Editing a minibinder against a Flavobacteriaceae lipoprotein

The target is a lipoprotein from Flavobacteriaceae, or possibly one domain of it. The site is a stretch of strands and loops with a helix alongside, and the 70-residue binder meets it with its first helix, its second strand and the loops leading into them.

Target sequence: MKKIITTFVILLSLSSCSISTYYAQDETAATTPTTQENIKLYTNNVEQKYTVLGSIAIDAVGNTQSAEKFLKKKAAKIGADAIIYCKLNKLNSFSQRTGISGVAIKYN

Starting binder: GIYIREVIAEPPEELSPLFRFIQESVSLYKGKDIDVFVWLENGRLKITIVADDEQVATKIKDAVEKYLAQ

The two are predicted to dock like this:
């Protein structure tokens, strides 16, 4: 229990900055970056056929618009066309941190 | 204390407008500690609002429900 609590405290300390993660599926190609302004965050699946690039997330200092911008920027760099199954992992007014995650996809 | 409210609704297609609305709603209550979580559960949108003020939690719940009912 104390090791778990200590690890949690260390992780909280590291989260004082904006942190983004991307977990590529094995088939992630080196892709040409896409345009971040075109990337939409969908609640559910989409009807267009696609290839899953991987899981993507952001935990950022700032509001939801700032976090979305950073998330879309990261997604565009890996070549995503959209992010599906998105969720708001955290919107905390006291800490002013916003967490958004989803599945980055590329349309076929 | 901690006050929890929940909204369950049909999911919108895109989440960005909802996230913006939630941010705007939360921003009305300066000095209050508010958490909001949004995810898809069993094909339905679930929103959990946690606040240190009961009226704030309820008012945000009501606003989000009204937004999603449009």
């Amino acid at each position: 229990m104390k090791k778990i609590i200590t690890t949690f405290v260390i992780l909280l300390s590291l989260s004082s900055c904006s942190i983004s993660t991307y977990y590529a599926q094995d088939e992630t190609a080196a892709t040409t970056p896409t345009t971040q302004e075109n990337i939409k965050l969908y609640t559910n699946n989409v009807e267009q056929k696609y290839t899953v690039l991987g899981s993507i997330a952001i935990d950022a200092v700032g509001n939801t618009q700032s976090a979305e911008k950073f998330l879309k920027k990261k997604a565009a760099k890996i070549g995503a066309d959209a992010i599906i199954y998105c969720k708001l992992n955290k919107l905390n007014s006291f800490s002013q941190r916003t967490g958004i995650s989803g599945v980055a996809i590329k349309y076929n | 204390g901690i006050y929890i409210r929940e909204v369950i609704a049909e999911p919108p297609e895109e989440l960005s407008p909802l996230f913006r609305f939630i941010q705007e709603s939360v921003s009305l209550y300066k000095g209050k500690d508010i958490d909001v979580f949004v995810w898809l559960e069993n094909g339905r949108l679930k929103i959990t609002i946690v606040a240190d003020d009961e009226q704030v939690a309820t008012k945000i719940k009501d606003a989000v429900e009204k937004y999603l009912a449009q």

Every structure and binding effect here is a computer prediction, not a measurement. Each mutant is built on and compared with the reference, the best design so far.

How does a mutant with Glu13Lys and Phe19Asn bind compared with the starting design? The binder's loop residue Glu13 rests on target Tyr42 and hydrogen-bonds to Thr43. Its helix residue Phe19 lies against target Thr64, Leu88 and Ile100.

Result: It is predicted to bind more tightly and becomes the reference. Lys13 keeps the Tyr42 contact and backbone pairing with Thr43. Asn19 gives up Leu88 and Ile100 but hydrogen-bonds to target Glu68. That bond may help, though neither edit is tested alone.

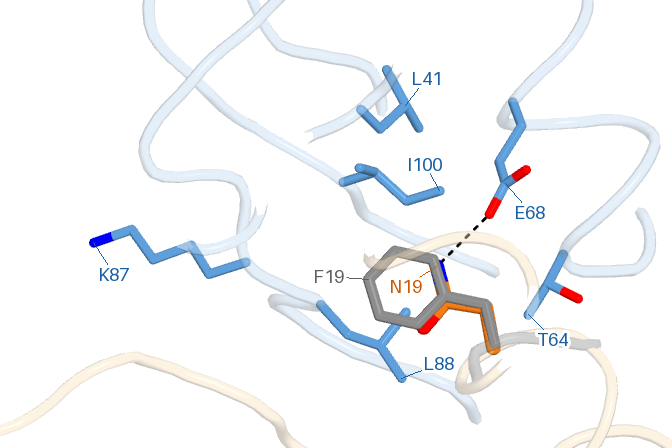
Phe19Asn near target Thr64, Glu68, Leu88 and Ile100, with the old side chain gray, the new one orange and target residues blue. Throughout, dashed lines are the polar contacts of just the one model drawn; the discussion ignores those that don't recur across predictions.

Does binding rise after Leu15Phe and Lys32Ser? Leu15, in the helix, pairs its backbone with target Leu41 and also touches Thr43, Cys86 and Lys87. Lys32, in a loop, bonds to target Ser93 through its backbone.

Result: No, predicted binding stays flat. Phe15 additionally reaches target Tyr42, Leu88 and Ile100, to no evident benefit. Ser32 keeps the backbone bond, which needs no particular side chain.

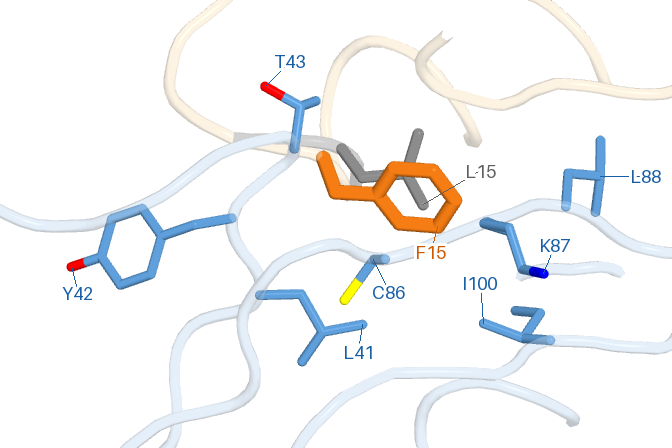
Leu15Phe among target Leu41, Tyr42, Cys86, Leu88 and Ile100.

Is binding stronger or weaker when Leu15Phe comes with Val38Leu? Leu15 sits by target Leu41 and Cys86, while strand residue Val38 pairs with target Leu88 and leans on it.

Result: Neither; the two are about equal in the prediction. Phe15 spreads out as before, and Leu38 does what valine did. More hydrophobic bulk does not appear to be what is missing.

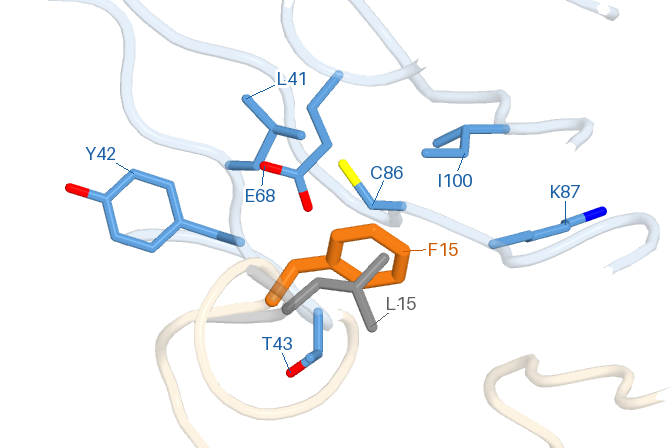
Leu15Phe beside target Leu41, Thr43, Cys86 and Lys87.

Would a mutant with Ser16Arg and Asp33Ser outcompete the reference? Helix residue Ser16 hydrogen-bonds to target Glu68. Loop residue Asp33 bonds to target Asn92 and touches Phe94.

Result: No, it is predicted to lose by a wide margin. No reliable bound structure emerges, so there are no new contacts to read. Arginine may be too long for serine's place, but either edit could be responsible.

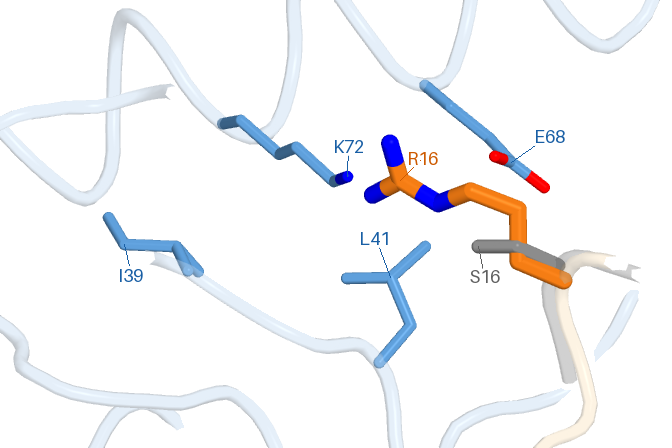
Ser16Arg laid onto the reference pose, near target Leu41, Glu68 and Lys72.

How does a mutant with Asn19Ser and Arg20Lys compare? Asn19 bonds to target Thr64 and Glu68, while its helix neighbor Arg20 only grazes Thr64 and Gln65.

Result: It is expected to bind much as the reference does. Ser19 keeps both bonds and Lys20 stays peripheral, so each seems an adequate stand-in.

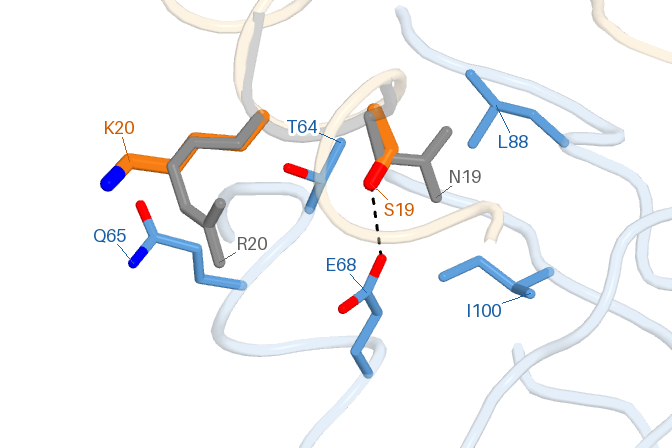
Asn19Ser and Arg20Lys near target Thr64, Gln65 and Glu68.

Does binding rise after Glu14Lys and Asp35His? Loop residue Glu14 forms a salt bridge with target Lys40 and rests on Tyr42. Strand residue Asp35 hydrogen-bonds to target Asn92.

Result: No, predicted binding falls sharply, and the model cannot place the binder with confidence. Both edits remove a negative charge and may disturb a polar contact, but their shares are unknown.

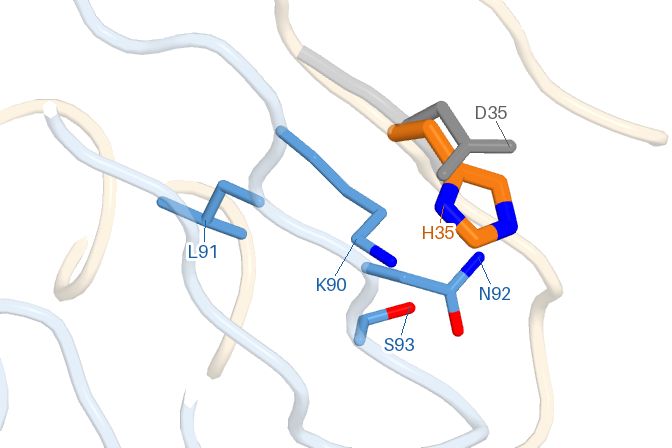
Asp35His laid onto the reference pose, by target Lys90, Leu91, Asn92 and Ser93.

Do Pro12Ala, Ser16Gly, Asp33Gln and Asp35Tyr make binding stronger or weaker? Pro12 sits against target Thr43, Ser16 bonds to target Glu68, and both aspartates bond to target Asn92.

Result: Much weaker, by prediction, with no dependable pose. Losing proline and adding glycine could loosen the loop and helix, and glycine has no hydroxyl to offer target Glu68. The aspartate replacements could matter just as much.

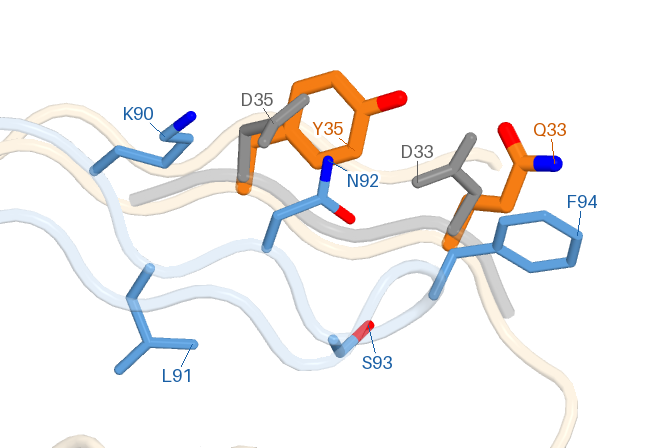
Asp35Tyr and Asp33Gln near target Asn92, Ser93 and Phe94.

Would a mutant with Glu14Asp, Ile34Leu, Val36Ala and Phe37Trp outcompete the reference? Glu14 bridges to target Lys40. Along the strand, Ile34 and Val36 pair with the backbone of target Ser93 and Leu91, and Phe37 covers target Asn89 and Lys90.

Result: No, it is expected to lose badly, and how it would dock is uncertain. Isoleucine and valine branch near the backbone and favor strands, so replacing both may weaken the pairing edge. The shorter acid and larger ring are also suspects.

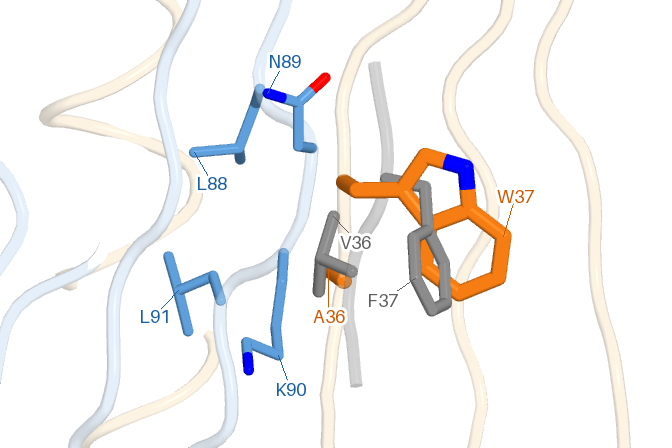
Phe37Trp and Val36Ala laid onto the reference pose, along target Leu88, Asn89, Lys90 and Leu91.

How does a mutant with Leu15Met and Asp35Pro compare? Leu15 touches target Leu41, Thr43, Cys86 and Lys87, and Asp35 bonds to target Asn92.

Result: Its modelled binding matches the reference. Met15 keeps leucine's contacts and adds target Leu88. Pro35 hardly meets the target, and the binder's Ile34 loses its backbone pairing with target Ser93. The Asp35 bond therefore looks dispensable here, unless methionine compensates.

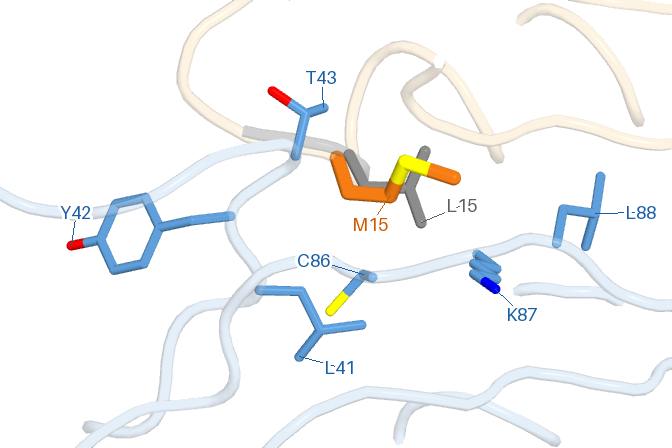
Leu15Met among target Leu41, Thr43, Cys86, Lys87 and Leu88.

Does binding rise after Phe37Gln and Val38Ala? Phe37 lies over target Asn89 and Lys90, and Val38 pairs with and touches target Leu88.

Result: Yes, it is predicted to rise, and this mutant becomes the reference. Gln37 hydrogen-bonds to the backbone of target Asn89, while Ala38 retains the pairing with Leu88. An amide may suit this polar patch, or alanine may let the strand settle; the pair leaves that open.

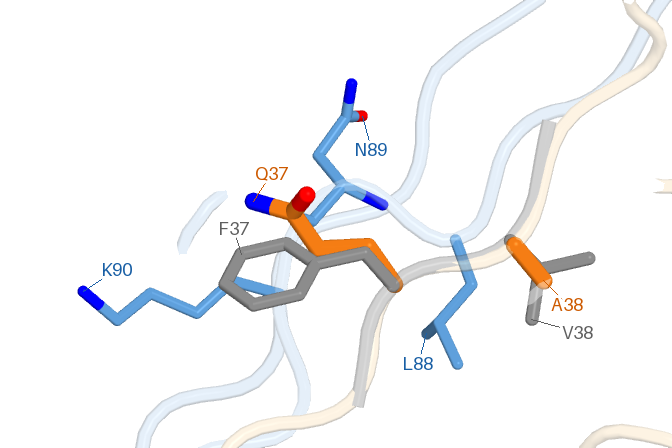
Phe37Gln and Val38Ala along target Leu88, Asn89 and Lys90.

Is binding stronger or weaker with Leu15Ala, Asn19Phe, Ser27Asp and Asp33Met? Leu15 touches target Thr43, Cys86 and Lys87, and Asn19 bonds to target Thr64 and Glu68. Helix residue Ser27 has no lasting contact, and Asp33 rests on target Phe94.

Result: Stronger, as computed, and all four edits carry into the new reference. Ala15 sits against target Leu41 and Tyr42. Phe19 touches Thr64, Leu88 and Ile100 and takes over Cys86 and Lys87 from leucine. Shrinking residue 15 plausibly makes room for the ring a helical turn away, which could explain why phenylalanine is absent from the first improvement yet present here. Met33 offers target Phe94 a nonpolar neighbor, and Asp27 stays out of contact. No edit can claim sole credit.

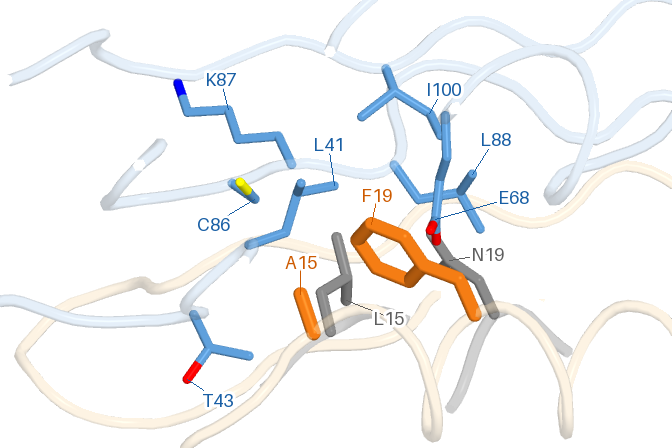
Asn19Phe and Leu15Ala among target Leu41, Cys86, Lys87, Leu88 and Ile100.

Would a mutant with Gln37Ile and Trp39Tyr outcompete the reference? Gln37 bonds to the backbone of target Asn89, and strand residue Trp39 lies on target Lys87.

Result: Plausibly not; the prediction has them evenly matched. Tyr39 supplies another ring for Lys87. Ile37 only brushes target Leu88 and Asn89, which suggests that glutamine's bond is optional.

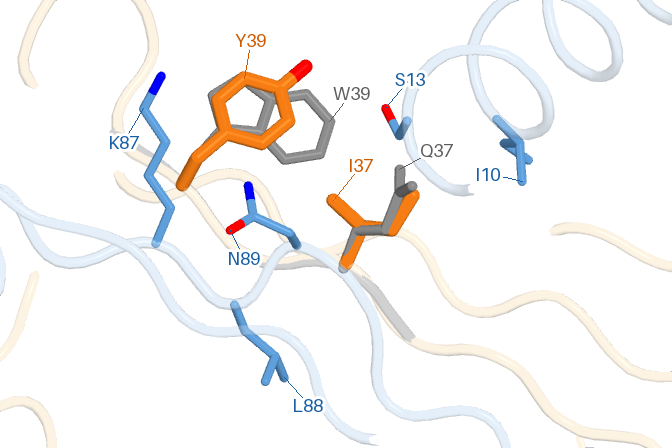
Gln37Ile and Trp39Tyr near target Lys87, Leu88 and Asn89, with the old binder laid onto the new pose.

How does a mutant with Ala15Leu, Met33Asp, Ile34Val and Gln37Phe compare? Ala15 touches target Leu41 and Tyr42, and Met33 touches Phe94. Ile34 pairs with target Ser93, and Gln37 bonds to Asn89.

Result: It is predicted to bind far more weakly. Leu15 reclaims target Cys86, while the binder's Phe19 loses both Cys86 and Thr64, consistent with crowding. Val34 keeps its pairing, but Asp33 returns to target Phe94 and Phe37 to Asn89 and Lys90, and these may also contribute.

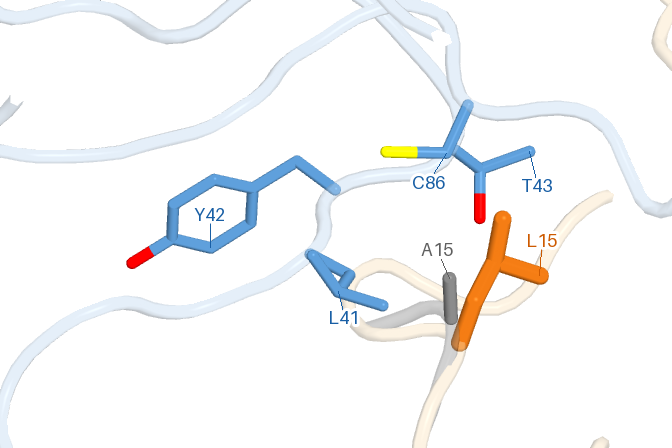
Ala15Leu beside target Leu41, Tyr42, Thr43 and Cys86.

Does binding rise after Lys13Glu and Ser16Thr? Lys13 rests on target Tyr42 and pairs with Thr43, and Ser16 bonds to target Glu68.

Result: No, it stays level in the prediction. Glu13 keeps the same contacts despite the reversed charge, and Thr16 preserves the bond to Glu68. Position 13 seems to work mainly through its backbone, while a hydroxyl serves at 16 in either form.

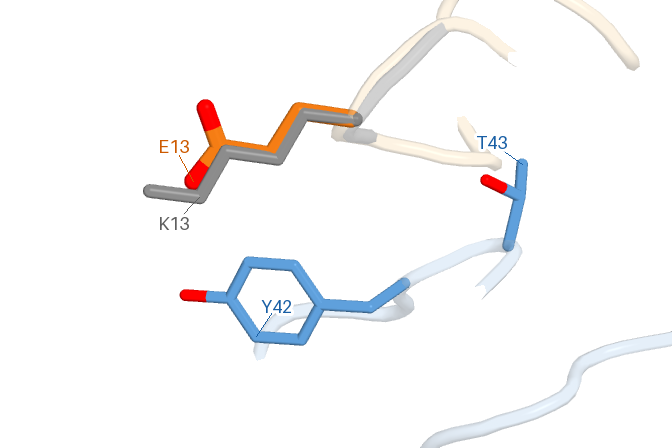
Lys13Glu next to target Tyr42 and Thr43.

Do Lys13Pro and Glu14Arg make binding stronger or weaker? Both old residues touch target Tyr42; Lys13 also pairs with Thr43, and Glu14 bridges to Lys40.

Result: Neither; computed binding is about equal. Pro13 keeps the backbone pairing. Arg14 lies against target Tyr42 and Lys40 despite the like charge. The salt bridge thus appears expendable, and charge reversal at 14 alone is a doubtful explanation for the earlier Glu14Lys and Asp35His result.

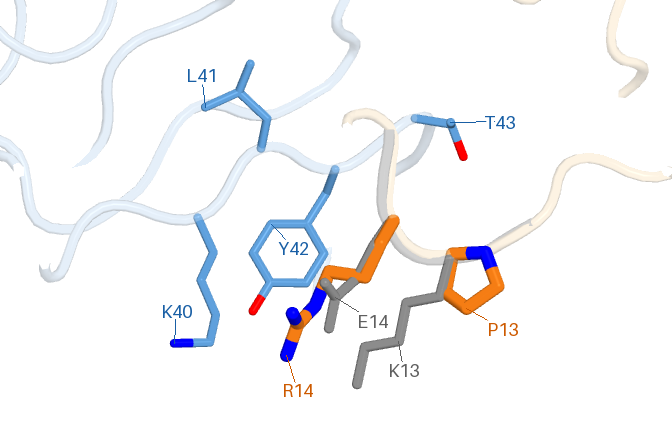
Glu14Arg and Lys13Pro by target Lys40, Tyr42 and Thr43.

Would a mutant with Ala15Phe and Val26Asp outcompete the reference? Ala15 sits by target Leu41 and Tyr42, and helix residue Val26 touches target Leu91.

Result: No, it is predicted to lose heavily. Phe15 extends to target Cys86, Lys87, Leu88 and Ile100, and the binder's Phe19 loses Cys86 and Lys87. Since Phe15 is tolerated beside Asn19, the rings probably compete for space. Asp26 also abandons target Leu91, a poor partner for a charge, so either edit could be costly.

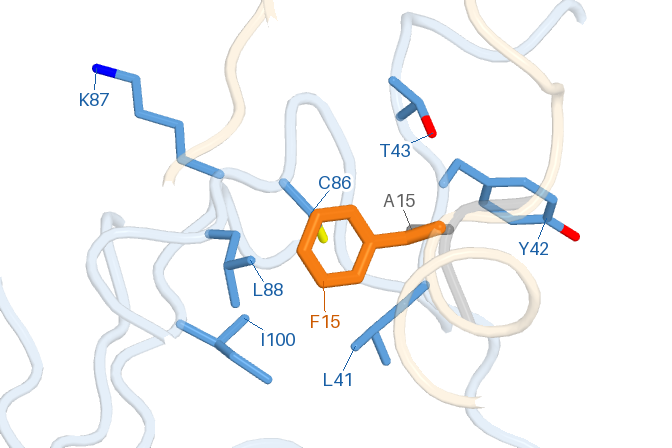
Ala15Phe among target Leu41, Cys86, Lys87, Leu88 and Ile100.

How does a mutant with Ser16Arg and Asp35Pro compare? Ser16 bonds to target Glu68. Asp35 now bonds to the backbone of target Leu91 and touches Asn92.

Result: It is expected to bind much more weakly. Arg16 forms a salt bridge with target Glu68 but comes close to the positive Lys72. Pro35 makes little contact, and the binder's Ile34 again loses its pairing with target Ser93. Both Arg16 mutants fare badly, whereas Pro35 is tolerated on an earlier reference, so arginine is the likelier cause.

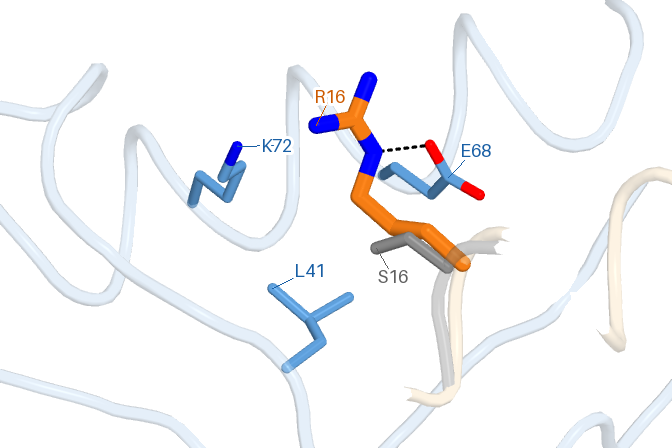
Ser16Arg near target Leu41, Glu68 and Lys72.

Does binding rise after Glu14Asp, Gln37Phe, Ala38Val and Leu40Tyr? Glu14 meets target Lys40 and Tyr42, Gln37 bonds to Asn89, and Ala38 pairs with Leu88. Strand residue Leu40 touches target Asn44 and Tyr85.

Result: No, predicted binding falls. Asp14 loses the bridge and barely reaches the target. Phe37 trades the hydrogen bond for simple contact, Val38 leans on target Leu88, and Tyr40 shifts from target Asn44 to Thr43 while keeping Tyr85. Undoing the earlier gain at 37 and 38 may account for part of the drop.

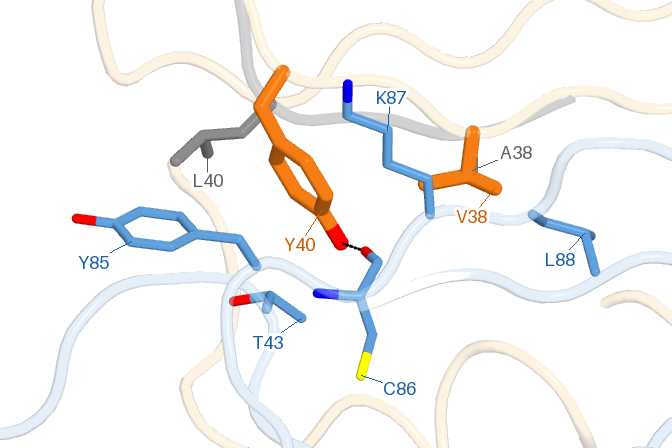
Leu40Tyr and Ala38Val near target Thr43, Tyr85 and Leu88, with the old binder laid onto the new pose.

The best design overall is the reference carrying Glu13Lys, Leu15Ala, Ser27Asp, Asp33Met, Phe37Gln and Val38Ala, with the original Phe19 restored. It is predicted to bind far better than the start, through a confidently modelled interface.

Final binder: GIYIREVIAEPPKEASPLFRFIQESVDLYKGKMIDVQAWLENGRLKITIVADDEQVATKIKDAVEKYLAQ

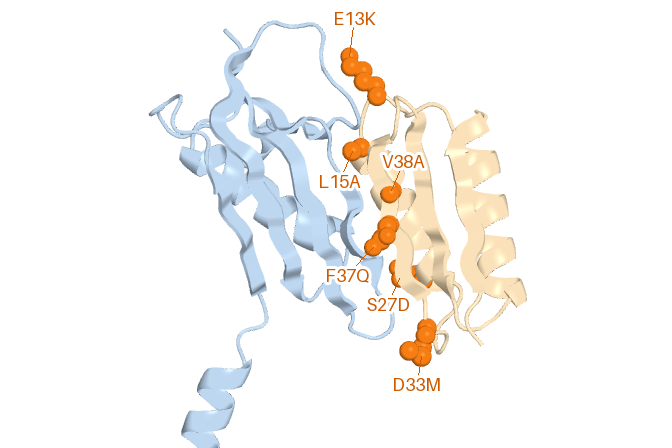
The final complex, with the target pale blue, the binder pale orange and side chains that differ from the start as orange spheres.

What does this target want? The predictions favor backbone pairing in two places: binder residues 13 and 15 with target Thr43 and Leu41, and binder residues 34, 36 and 38 with target Ser93, Leu91 and Leu88. Between them, the favored helix places Phe19 against target Cys86, Leu88 and Ile100, with a small Ala15 beside it, and keeps nonpolar Ile22 and Val26 on target Leu91.

Around this core, they favor serine or threonine at binder position 16 for target Glu68, methionine at 33 by target Phe94, glutamine or isoleucine at 37 beside alanine at 38, and an aromatic ring at 39 over target Lys87. Positions 13 and 32 look permissive, and 14 accepts a long side chain of either charge. Although these edits are only seen in combination, the predictions argue against arginine at 16, aspartate at 14 or 26, replacing Ile34 and Val36 together, and a bulky residue at 15 when phenylalanine occupies 19.